# Substitutions in a minibinder against PurQ

The target is phosphoribosylformylglycinamidine synthase subunit PurQ from a Marine Group I thaumarchaeote: MKTVIIIFPGSNCDNEMERFLHKFSGVKPILVWHKETTIPDADLYVIPGGFSYGDYLRVGALANLSPIMKEIKRVAKEGQKILGICNGFQILCEAGLLPGTLRINRTQKFICKPVTIYRGYDRYNIPIAHAEGNYYHPHPAKVGIAFTYADDVNGSTNYIAGVANNNVLGMMPHPERAFESYHCSQDGFEVLENFYGRRSEIN

The starting design is a 73-residue helical minibinder: QRELSEEAKFFYKEAKEFIDDISEHYENVDELKKIKKIIKEAEKGYTGYEEMQEVFKNLYEFVEELMEEKEKR

The site combines a target loop bearing Y53, Y56 and L57, a helical stretch around L62 and L65, and a neighbouring patch formed by F8, P9, H34 and K35. Binder helix 1 runs across these features, while helices 2 and 3 add mostly hydrophobic contacts.

All structures and binding changes here are computational predictions, with no measurement to confirm them. Each variant is built on and compared with the template, the best design so far. Substitutions always refer to the binder.

## K36L

Carrying K36L, the modelled complex appears about as stable as the starting one. Neither lysine nor leucine at this helix 2 position keeps a contact with the target. New contacts elsewhere, from binder A42 to target R58 and binder Y49 to target Q108, bring no clear benefit, so the template stays.

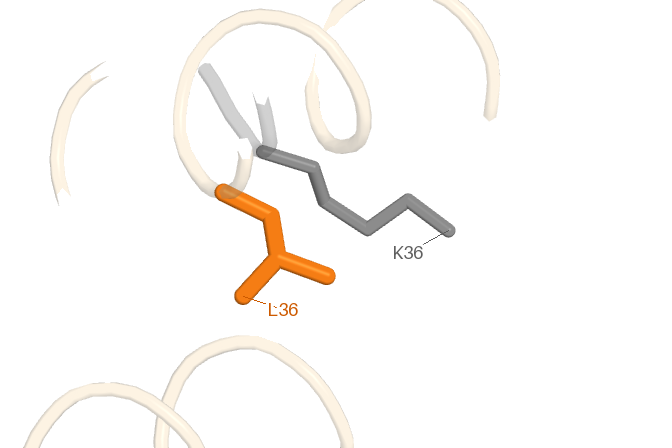
K36L, with the old side chain in gray and the new in orange; target residues, blue in these close-ups, are too distant to appear. Only one of the repeated predictions is pictured each time, with dashes for its possible hydrogen bonds; only those that persist from model to model count as bonds in the text.

## E7R

Versus the template, the E7R variant is predicted to be the stronger binder. The substitution reverses a charge in helix 1, but neither side chain holds a steady target contact, so the contacts do not explain the gain. E7R enters the template.

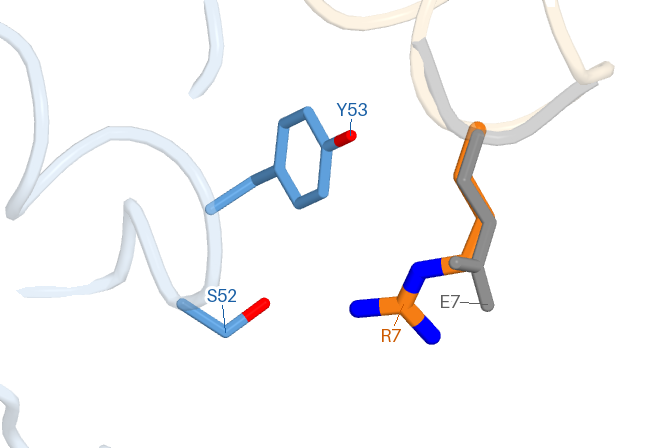
E7R near target S52 and Y53, with the old binder laid onto the new pose.

## F56E

The prediction flags F56E for a large affinity loss. In the template, this helix 3 phenylalanine packs against target Y56, whereas the variant cannot be placed reliably on the target. A charged carboxylate is probably a poor replacement for a ring in nonpolar surroundings. F56 stays.

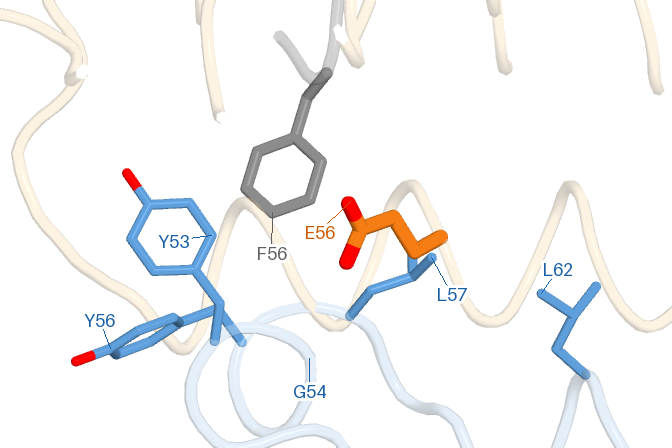
F56E laid onto the earlier pose, near target Y53, Y56 and L57.

## Y26K, G45K and Y49L

With Y26K, G45K and Y49L, the computed complex appears far less stable, and its arrangement is uncertain. Binder Y26, in a loop, had hydrogen-bonded to the backbone of target L65. G45 in helix 2 had no lasting contact, and loop residue Y49 only grazed target Q108. Losing the hydrogen bond may matter, but the three effects cannot be separated. None is kept.

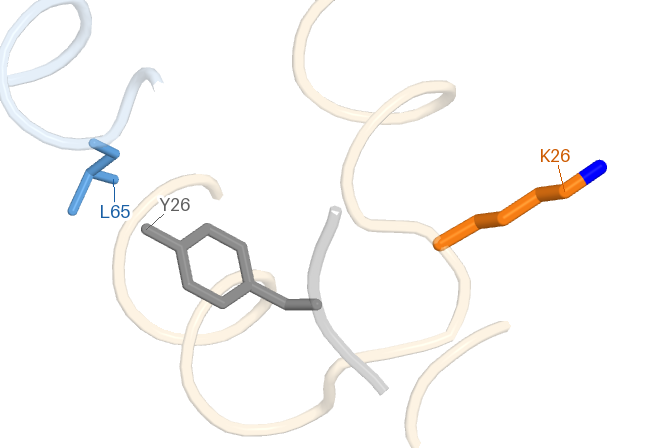
Y26K laid onto the earlier pose, beside target L65.

## Y46M, E51S and M52Q

The Y46M, E51S, M52Q variant is expected to bind much more weakly and is discarded. It has no dependable binding geometry. In the template, Y46 in helix 2 and M52 in helix 3 both lie against target Y56, and Y46 also hydrogen-bonds to the backbone of target D55. E51 has no steady contact. Disturbing two partners of one target ring is a plausible cause.

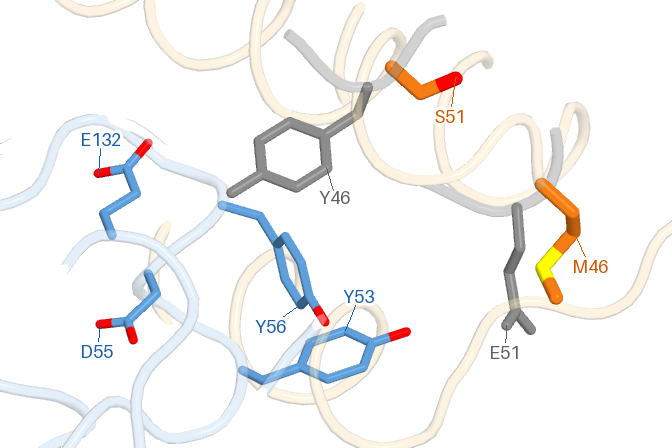
Y46M and E51S laid onto the earlier pose, near target D55 and Y56.

## H25K, A42V and M52F

For H25K, A42V and M52F, the forecast is a steep drop in affinity, with no trustworthy placement. The original residues, one from each helix, rest on target P67, L57 and Y56, respectively. Valine and phenylalanine may crowd their neighbours, though no single culprit can be identified. The template stands.

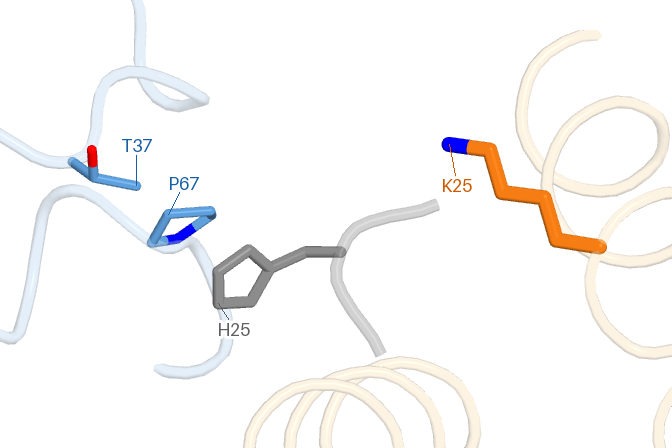
H25K laid onto the earlier pose, near target T37 and P67.

## F10Y, D21E and A42I

Carrying F10Y, D21E and A42I, the modelled complex appears less stable. In helix 1, Y10 gains packing on target Y53. The longer E21 keeps the hydrogen bond to target H34 but loses the salt bridge to target K35. I42 meets target R58 and L62 instead of L57, and nearby contacts rearrange. The lost ion pair or the shifted packing may outweigh the additions, and the set is dropped.

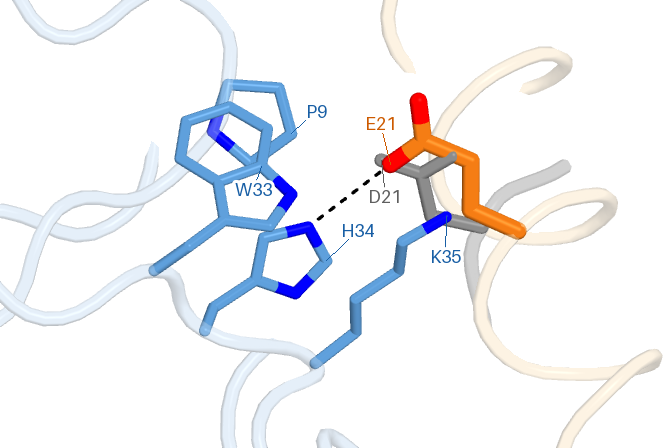
D21E beside target H34 and K35.

## R7E, I38V and E41D

Against the template, the R7E, I38V, E41D variant is predicted to be the weaker binder. In helix 2, V38 still packs on target A61 and adds L62, while position 41 only brushes target R58 with either acid. These contacts explain little, but R7E undoes an earlier gain and may contribute. The template is unchanged.

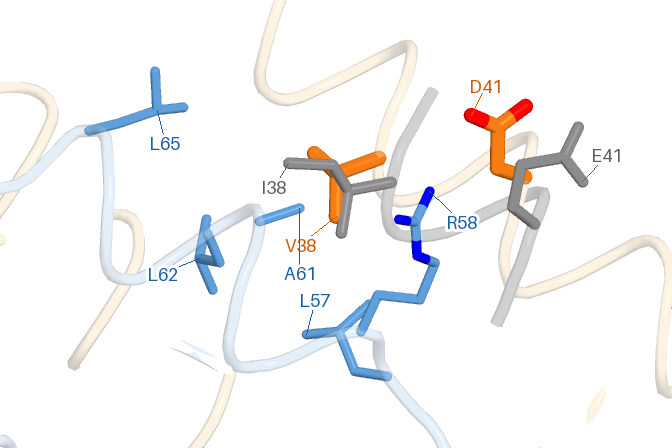
I38V and E41D near target R58, A61 and L62.

## F18W, Y46N and T47P

F18W, Y46N and T47P together draw a warning of a large predicted affinity loss, and the binding geometry is unresolved. F18 in helix 1 had nestled among target F8, P9, H34, L62 and A63, and Y46 had engaged target D55 and Y56. T47 had no steady contact, though proline could constrain its loop. Any of the three might be responsible, and the variant is set aside.

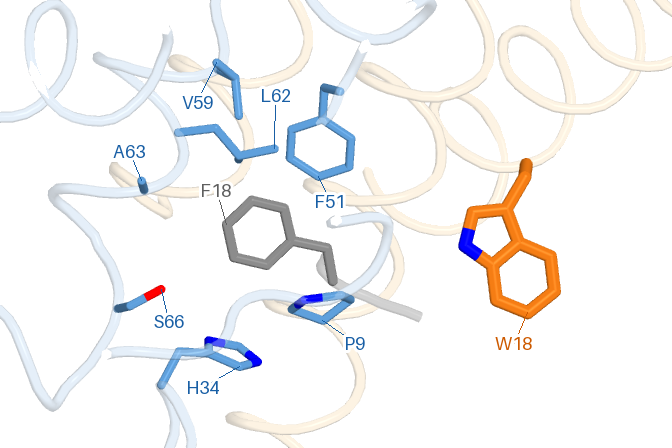
F18W laid onto the earlier pose, among target P9, H34, F51 and L62.

## F18H, E41Q and Y46Q

With F18H, E41Q and Y46Q, the computed complex again appears far less stable and has no reliable arrangement. Histidine is smaller and more polar than phenylalanine, which may suit the largely nonpolar pocket poorly. The variant also gives up the Y46 ring and neutralizes E41, which only skimmed target R58. Nothing carries forward.

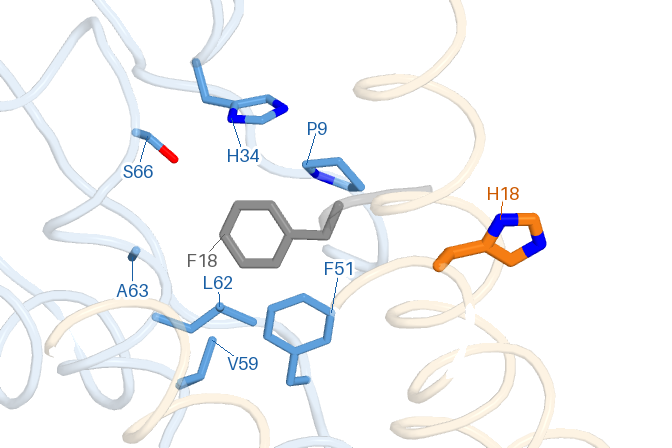
F18H laid onto the earlier pose, among target P9, H34, F51 and L62.

## I22L, I38F and E41D

The I22L, I38F, E41D variant is expected to bind more weakly, and its position on the target is uncertain. I22 in helix 1 had packed on target L62 and L65, and I38 on target A61. Both replacements remain hydrophobic, so altered shape may be the problem, although E41D is not ruled out. The template stays.

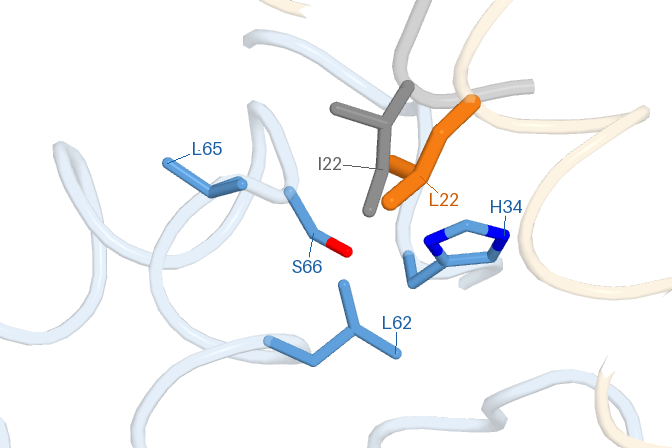
I22L near target L62, L65 and S66.

## Y46N

Y46N alone is flagged for a large loss of predicted affinity, with no convincing placement. This template evidently depends on the tyrosine, perhaps because it both packs on target Y56 and reaches the backbone of target D55. Y46N could therefore suffice to explain the result with F18W and T47P. It is not adopted here.

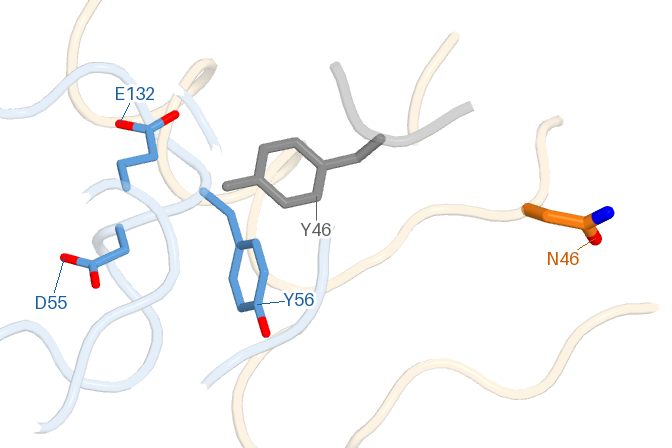
Y46N laid onto the earlier pose, near target D55, Y56 and E132.

## F11Y, F18W and G45K

Carrying F11Y, F18W and G45K, the modelled complex appears far more stable. In helix 1, Y11 packs on target Y53 and Y56 and gains a hydrogen bond to the backbone of target L57. W18 keeps the phenylalanine's contacts, reaches target F51 and hydrogen-bonds to target S66. K45 forms a salt bridge with target E132.

Both new rings offer a hydrogen-bond donor that phenylalanine lacks, but credit belongs to the group. Binder Y46 meanwhile loses its bond to target D55. All three substitutions enter the template, although two had appeared in discarded combinations.

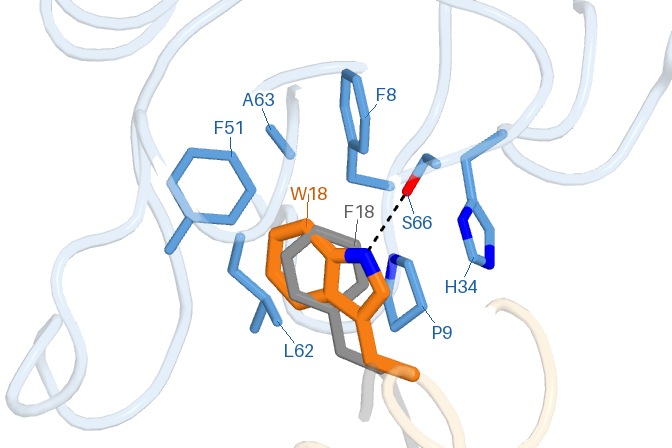
F18W among target F8, P9, H34, F51, L62, A63 and S66.

## Y11G, E31K and F56M

Versus the new template, the Y11G, E31K, F56M variant is predicted to bind far more weakly. Glycine removes the Y11 packing and hydrogen bond, and may destabilize helix 1. M56 keeps target L57 but loses target Y56, while position 31 in helix 2 remains marginal to target L65. Stripping two rings from the same target loop is the likely cost, and the set is rejected.

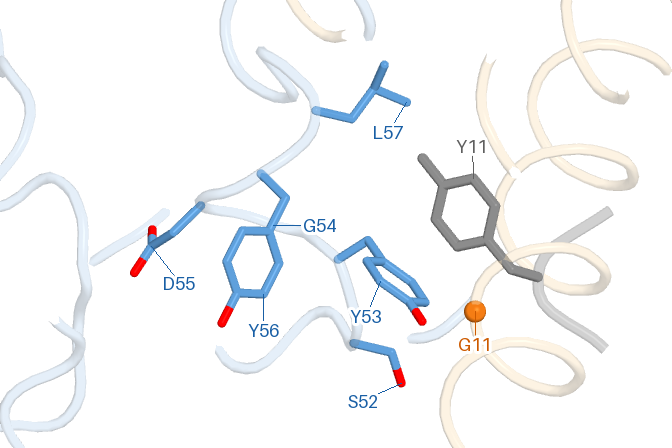
Y11G beside target Y53, Y56 and L57.

## F10K, I38L and Y46N

For F10K, I38L and Y46N, the prediction signals little change in affinity, so the template stays. K10 loses the contact with target Y53, and L38 trades target L57 for L62 while keeping A61. N46 packs on target Y56 and hydrogen-bonds to its backbone. Asparagine is now tolerated, possibly because Y11, W18 and K45 make the interface less reliant on Y46.

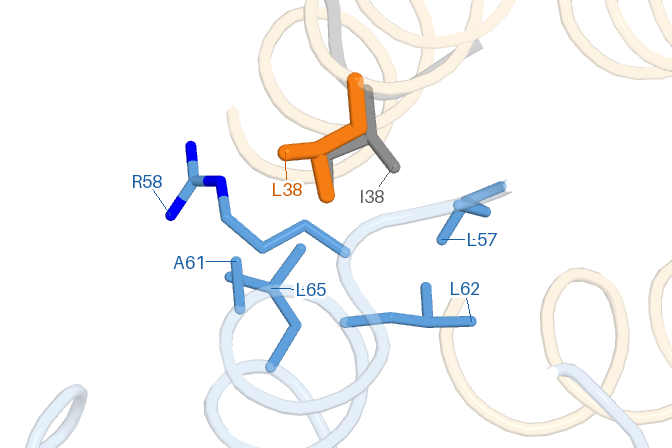
I38L near target L57, A61 and L62.

## E14T, A15I and Y46N

With E14T, A15I and Y46N, the computed complex appears more stable. In helix 1, T14 exchanges a hydrogen bond to the backbone of target G10 for packing on target P9 and Y53. Where A15 scarcely reached target L57, I15 packs on both L57 and L62. N46 retains contact with target Y56. Fuller nonpolar packing plausibly explains the gain, though no substitution is isolated. All three join the template.

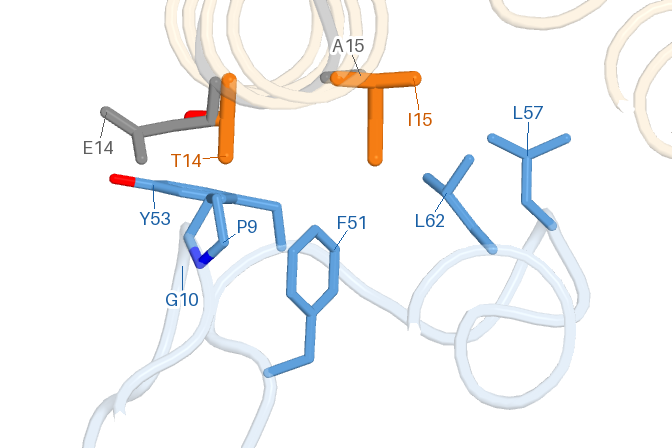
E14T and A15I near target P9, Y53, L57 and L62.

## F10I, Y11P and I35T

The F10I, Y11P, I35T variant is expected to be a much weaker binder, and no credible complex emerges. Proline removes the Y11 contacts with target Y53, Y56 and L57 and can distort a helix. Threonine makes position 35 in helix 2 more polar where it meets target L62 and L65, and F10I removes a ring from beside target Y53. Their shares are unknown, and none is kept.

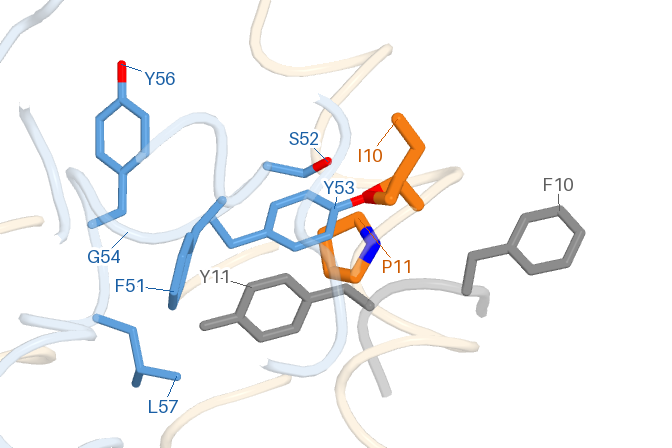
Y11P and F10I laid onto the earlier pose, near target Y53, Y56 and L57.

## F10K

F10K alone registers as roughly neutral for predicted affinity. Lysine packs on target Y53 as phenylalanine does, presumably through its methylene groups, so a ring seems unnecessary here. The template keeps F10.

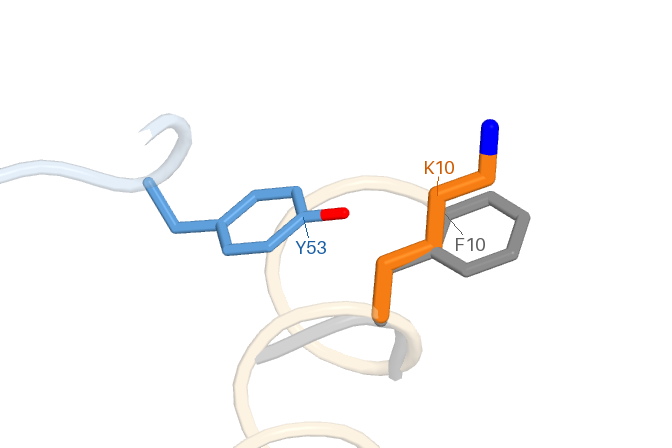
F10K beside target Y53.

## The final design

The best design carries E7R, F11Y, E14T, A15I, F18W, G45K and Y46N. It is predicted to bind far better than the start, with a confidently modelled interface.

Its sequence is: QRELSERAKFYYKTIKEWIDDISEHYENVDELKKIKKIIKEAEKKNTGYEEMQEVFKNLYEFVEELMEEKEKR

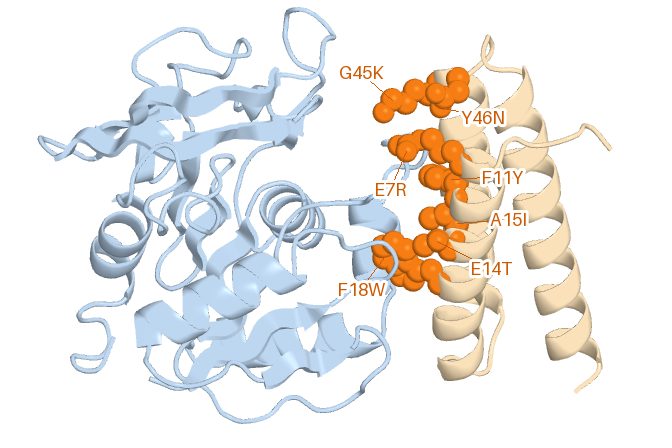
The final complex, with the target in pale blue, the binder in pale orange and the substituted side chains as orange spheres.

## What the predictions favor against PurQ

The predictions favor a hydrophobic interface anchored by two aromatic hydrogen-bond donors. Binder Y11 lies along target Y53, Y56 and L57, and W18 fills the pocket around target P9, F51 and L62 while bonding to S66. Binder T14 and I15 pack between these anchors, and I22, I35 and I38 cover target A61, L62 and L65. Binder M52 and F56 supply nonpolar contact with target Y56.

At the rim, the favored design pairs binder D21 with target H34 and K35, binder E41 with target R58, and binder K45 with target E132. Binder Y26 hydrogen-bonds to the backbone of target L65. Arginine is preferred over glutamate at position 7, and in the final model it bonds to the backbone of target S52.

Positions 10 and 36 tolerate some change, while position 46 accepts asparagine only in the strengthened templates. The predictions argue against an acid at 56 and, from combined substitutions only, against glycine or proline at 11, histidine at 18 and bulkier residues at 42.